Mutating a nanobody against a bacterial FeoA-like protein

The target is a bacterial ferrous iron transporter FeoA-like domain-containing protein.

Target sequence: MQMTMDELTVGQKGAVKAINAPKQLKRRLMDMGFTKGVGVEVVKMAPMGDPMEVSLRGYHLCLRKAEARAIELR

Starting nanobody, numbered sequentially along the chain: QLQLVESGGGLVQAGGSMRLSCAASGSISGYISGWHRQAPGKQRELVAAIDDRGTFYDDSVKGRFTISRDNTKNTVYLQMNSLKVEDTAVYYCARFSVRVSGDSYWGQGTQVTVSS

The predicted pose of the binder on its target:
Amino acid sequence: MQMTMDELTVGQKGAVKAINAPKQLKRRLMDMGFTKGVGVEVVKMAPMGDPMEVSLRGYHLCLRKAEARAIELR
Amino acid sequence: QLQLVESGGGLVQAGGSMRLSCAASGSISGYISGWHRQAPGKQRELVAAIDDRGTFYDDSVKGRFTISRDNTKNTVYLQMNSLKVEDTAVYYCARFSVRVSGDSYWGQGTQVTVSS
């Protein structure tokens, strides 16, 4: 079963398997630390479920749902 | 337009230490500060990052490198100990917005060369 980060809810965790995005977005996500095997956790969600705040190796990022959809989890 | 200026790079013997600095022309508080490196023929990789909540280190540098920052001086540091030849790279300072879609700023880079 293939899962993407936008499918997680607050408190759920995952590990990055791959980034399925155009080259520019993929590079940006990798520069920010979304690399294979890294653990991620959803910390907070806006009322409409977009954006979401996630924890990545001890620091926090805000992702739009479309950006989170690019992040495939194990 | 935010400016980031790295300093402190140079030539060092393996096993040695070096401290890199990154002076920002504006506030770094509330943002993510990072050090990346690019070795010859390789893609740029994240080495360490710091925000208001914590720090991150790549496994290849954990225990040897320490990132820190002084928000009052808008300066980010990378203390590099027990340097290895494979640490040779151009080191870049970056400041990222907490929003993935936000702006990111990069310095021009400073060369670190570790000789055996």

All structures and binding effects here are computed, not measured, so they may be mistaken.

Round 1. The model says F96→L strengthens the interface with the target. In the binder's CDR3, F96 rests against D31 and M32 of a target helix, while leucine keeps only M32. Elsewhere, binder I32, D51 and R53 lose contacts with target L61, Y59 and E53, respectively. A smaller aliphatic side chain may fit better beside methionine, but these losses don't explain a gain. L96 is carried forward.

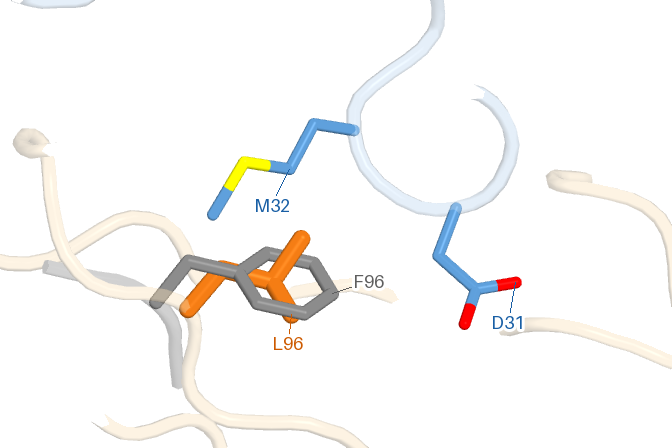
F96→L beside target D31 and M32, with the old side chain in gray, the new one in orange and target residues in blue. Throughout, dashed lines are the polar contacts of just the one model drawn; the description keeps to bonds found in a majority of the models.

Round 2. With V98→G in place, the binder is predicted to bind more loosely. This CDR3 residue makes a backbone-to-backbone hydrogen bond with target C62 both before and after, so the contacts offer no explanation. Glycine's extra flexibility might be a cost in this version of the loop. The running best keeps V98.

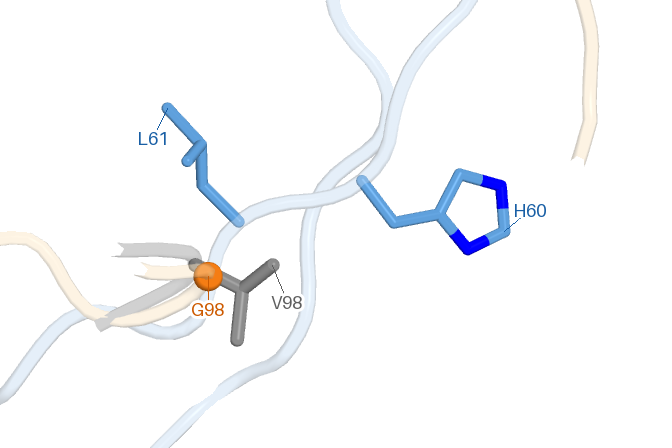
V98→G, shown with target H60 and L61.

Round 3. After R99→S, the binder is expected to hold the target about as tightly as the running best does. Arginine and serine at this CDR3 position both just graze target M32 and C62, which suggests that the long, charged side chain contributes little. The mutation is not adopted here.

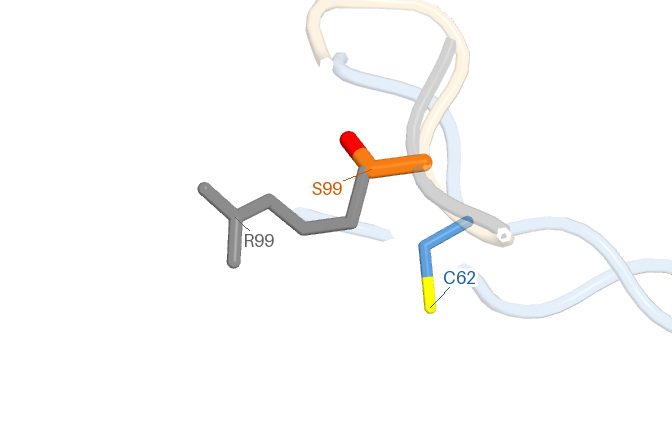
R99→S, shown with target C62.

Round 4. The model says R53→L and G102→L together weaken the interface. In CDR2, binder R53 lies against target H60, whereas leucine finds no lasting contact. In CDR3, L102 brushes target R28, where glycine had no steady partner, and binder V100 picks up target L61. Losing the H60 contact looks like the main cost, although this pair alone can't separate the two mutations. Neither is kept.

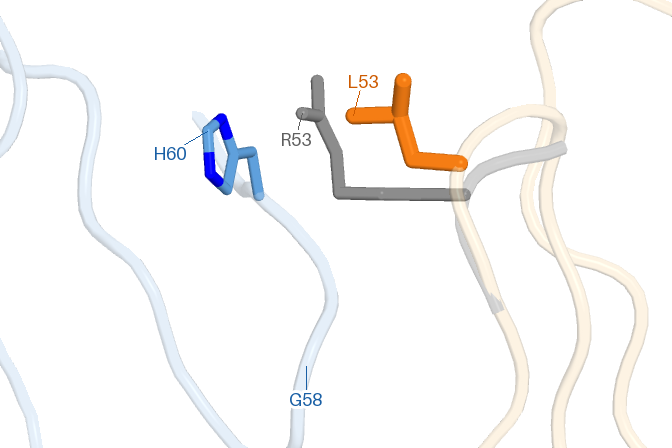
R53→L, shown with target G58 and H60.

Round 5. Once R53→L is made by itself, the binder is predicted to bind more loosely. The contact with target H60 disappears again, and this time the drop can be assigned to position 53. Arginine's long chain and flat guanidinium group can reach and lie against a histidine ring, which the shorter, branched leucine apparently cannot do here. R53 stays.

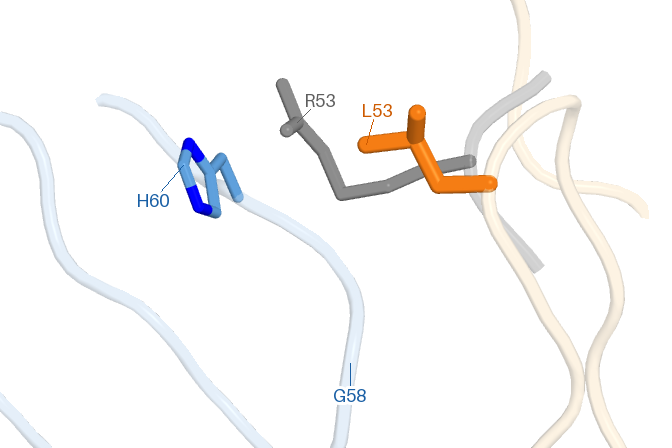
R53→L on its own, near target G58 and H60.

Round 6. After V100→K and G102→L, the modelled hold on the target is far looser than that of the running best. Binder V100, in CDR3, nestles among target L29, M32, L63 and E67 while its backbone hydrogen-bonds to that of C62. The variant cannot be placed reliably on the target, so there are no new contacts to read. Putting a long, charged side chain into that mostly hydrophobic site is the likely problem, though L102 may contribute. Both are dropped.

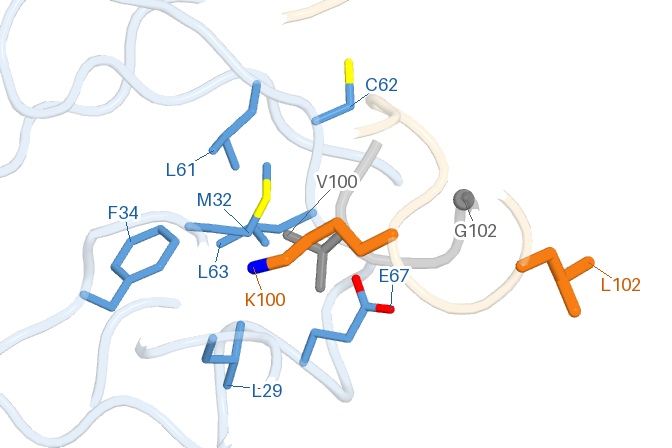
V100→K and G102→L, with target residues including L29, M32, L63 and E67.

Round 7. According to the model, I32→V with V100→K weakens the interface. Binder K100 only skims target E67, giving up valine's hydrophobic contacts, and both binder positions 98 and 100 lose their backbone bonds to target C62. In CDR1, V32 keeps target Y59 and adds L61. Binder D51 also gains contacts with target Y59 and H60, and binder R53 forms a salt bridge with target E53. These additions apparently don't make up for unseating CDR3, and the running best is unchanged.

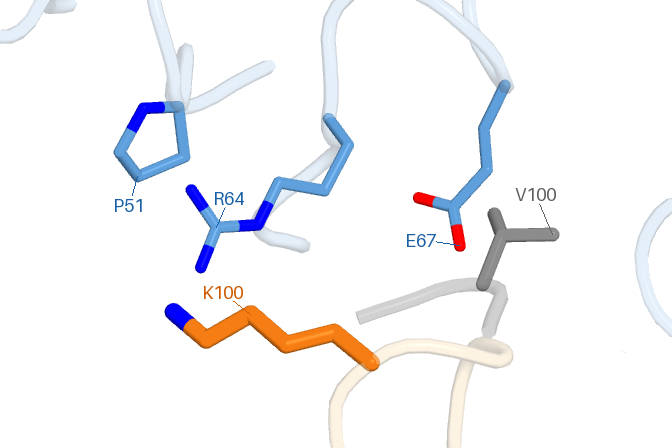
V100→K near target P51, R64 and E67, with the old binder laid onto the new pose.

Round 8. With V100→W, the binder is predicted to bind far more loosely. Valine's snug fit against target L29, M32, L63 and E67 gives way to a complex too uncertain to interpret. Since this is a single mutation, it shows that being hydrophobic isn't enough at this position. The site probably has no room for an indole while the backbone stays paired with target C62. V100 is retained.

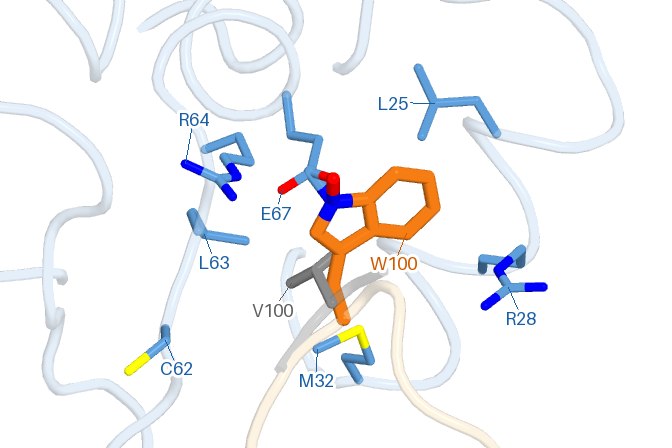
V100→W, with target residues including L25, R28, M32, L63 and E67.

Round 9. After R99→K and G102→D, the computed grip is about the same as that of the running best. Binder K99 grazes target M32 and C62 just as arginine does, and binder V100 adds target L61. D102 brings a negative charge near target R28, but the contact is marginal and no salt bridge appears. Both mutated positions seem peripheral, and neither change is carried forward.

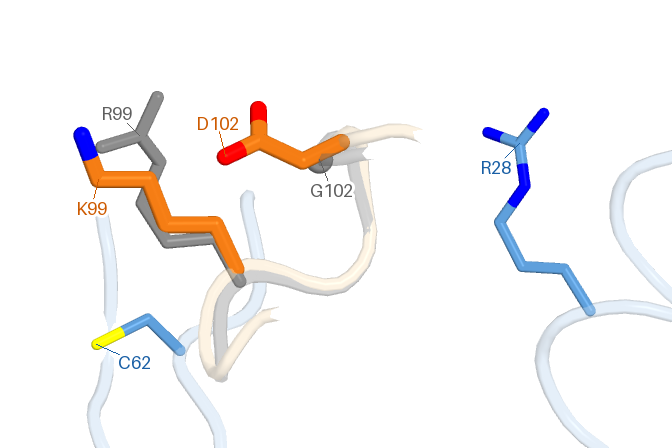
R99→K and G102→D, shown with target R28 and C62.

Round 10. The model says F56→N with R99→S strengthens the interface. In CDR2, N56 lies against target R57 as phenylalanine did, and S99 remains at the fringe of target M32 and C62. Framework L46 of the binder now meets target R57 too, while binder L96 eases off target M32. R99→S alone was neutral on this same background in round 3, so F56→N is the likelier source of the gain. A small polar residue may suit the target's arginine and let L46 approach. Both mutations join the running best.

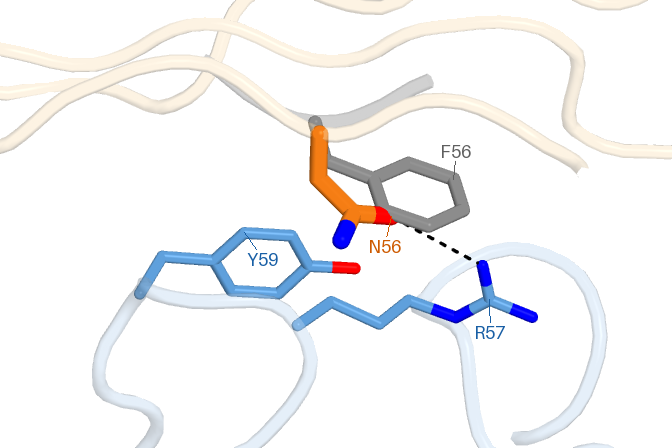
F56→N, shown with target R57 and Y59.

Round 11. Once N56→Q and S99→D are introduced, predicted binding is much looser. Binder Q56 reaches further than asparagine, hydrogen-bonding to the backbone of target R57 and adding G58 and Y59. D99 is as marginal as serine, and binder L96 regains target M32. The added contacts don't account for the drop. The longer amide might shift CDR2, or the new charge might be unwelcome beside the paired backbones, but neither effect is isolated. N56 and S99 stay.

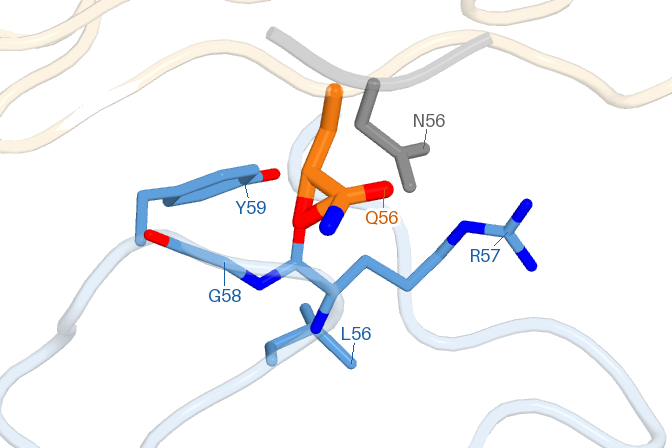
N56→Q, shown with target L56, R57, G58 and Y59.

Round 12. After R53→H and N56→R, the binder is expected to hold on far more loosely than the running best does. Binder H53 still touches target H60 but lacks the hydrogen bond that R53 makes in the running best. Binder R56 leaves target R57 for G33, V38 and Y59, and binder L46 loses R57 as well. New hydrogen bonds from binder D51, G54 and R56 to the target's backbone don't rescue the pair. The lost H60 bond and repulsion between the two arginines are both plausible causes. Neither mutation is kept.

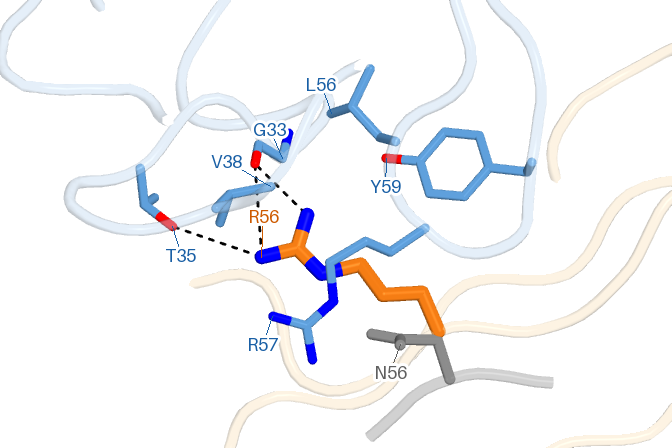
N56→R, with target residues including G33, V38, R57 and Y59.

Round 13. In the model, D103→G weakens the interface. Neither residue at this CDR3 position makes a lasting contact with the target, so any explanation is indirect. Aspartate may help shape the loop, or its charge may suit the target's arginine-rich helix from a distance. D103 remains.

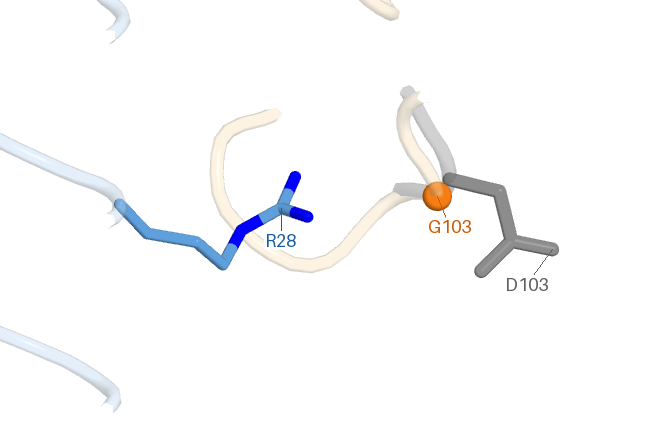
D103→G, shown with target R28.

Round 14. With R53→Y in place, the binder is predicted to bind far more loosely. Tyrosine lies against target H60 without arginine's hydrogen bond. Binder D51, N56 and Y57 gain contacts with target H60, Y59 and R57, respectively, while binder L46 loses R57. Together with the leucine and histidine variants, this suggests that position 53 benefits from arginine's combination of reach, charge and hydrogen bonding. R53 stays.

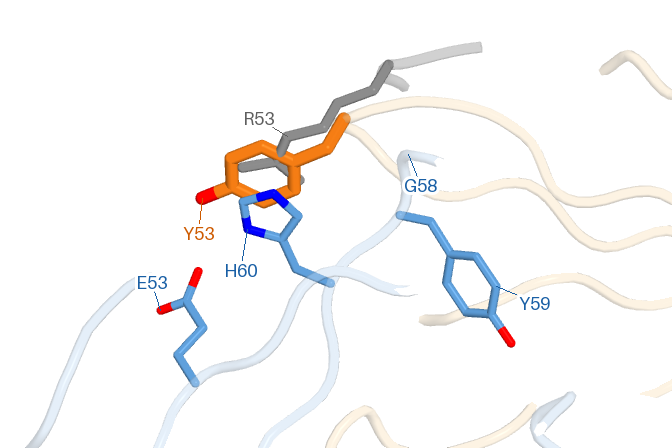
R53→Y, shown with target E53, G58, Y59 and H60.

Round 15. After D51→S and V98→G, the modelled hold is tighter than that of the running best. In CDR2, position 51 trades glancing contacts with target Y59 and H60 for equally light ones with G58 and Y59. Binder G98 keeps the backbone bond to target C62, and binder S99 now settles against that cysteine. V98→G alone was unfavorable in round 2, so removing the charge at 51 may be what helps. However, positions 56 and 99 have changed since then, and glycine may behave differently next to serine. Both mutations are carried forward.

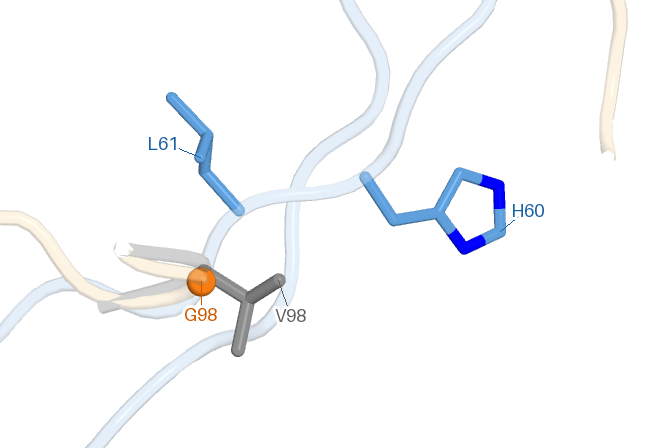
V98→G, with target H60 and L61 alongside.

Round 16. The model says L96→R with G98→N greatly weakens the interface. Binder R96 presses on target M32, which leucine only brushes, and N98 preserves the backbone bond to target C62. Framework H36 of the binder still meets target D31 but loses its hydrogen bond to that residue's backbone, and binder S99 no longer sits against C62. Two larger polar side chains may crowd this region, though their effects can't be separated. Both are discarded.

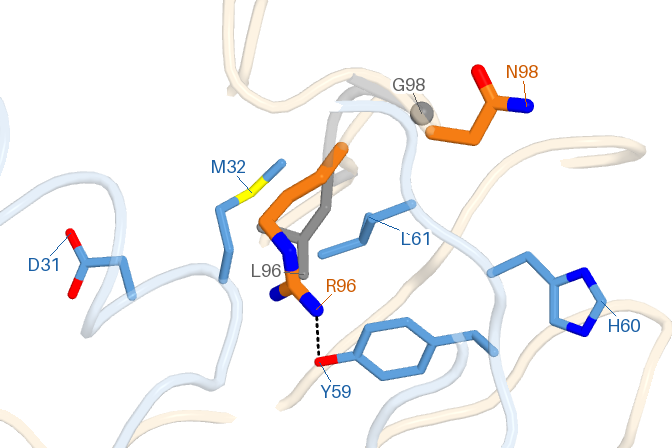
L96→R and G98→N, shown with target D31, M32, Y59, H60 and L61.

The best design overall comes from round 15. It carries D51→S, F56→N, F96→L, V98→G and R99→S, has a confidently modelled interface, and is predicted to bind far better than the starting nanobody.

Final sequence: QLQLVESGGGLVQAGGSMRLSCAASGSISGYISGWHRQAPGKQRELVAAISDRGTNYDDSVKGRFTISRDNTKNTVYLQMNSLKVEDTAVYYCARLSGSVSGDSYWGQGTQVTVSS

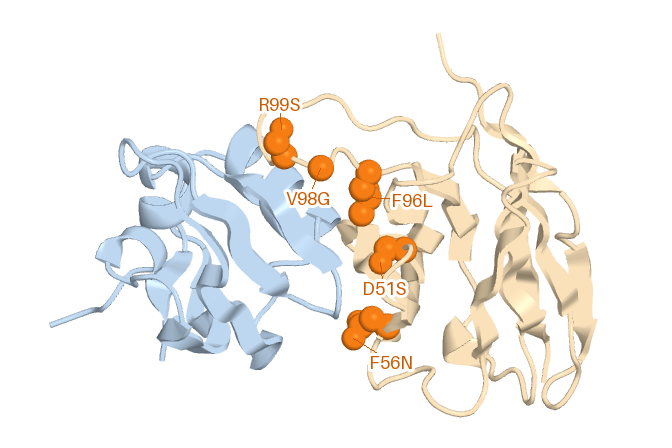
The whole final complex, with the target in pale blue, the binder in pale orange and side chains that differ from the start as orange spheres.

For this target, the predictions favor a CDR3 whose backbone pairs with target C62 at positions 98 and 100, with a compact hydrophobic valine at 100 among target L29, M32, L63 and E67. In CDR2, they favor arginine at 53 against target H60 and a short polar asparagine at 56 beside target R57. Leucine is preferred to phenylalanine at binder 96, while S51 and G98 are supported only as a pair. Position 99 tolerates arginine, lysine or serine.

Around that core, binder I32 and A49 cover target Y59, L46 meets target R57, and framework H36, R44 and W106 engage target D31 through a hydrogen bond, a salt bridge and packing. None of these was mutated alone, so their importance is inferred from the structure.

The predictions argue against lysine or tryptophan at binder 100, replacing R53, and glycine at 103. Longer polar residues at 56, aspartate at 99, and R96 with N98 also fare badly, though only tested in pairs. Several poorer variants gain contacts, so preserving the fit at target C62, H60 and R57 looks more useful than simply touching more of the surface.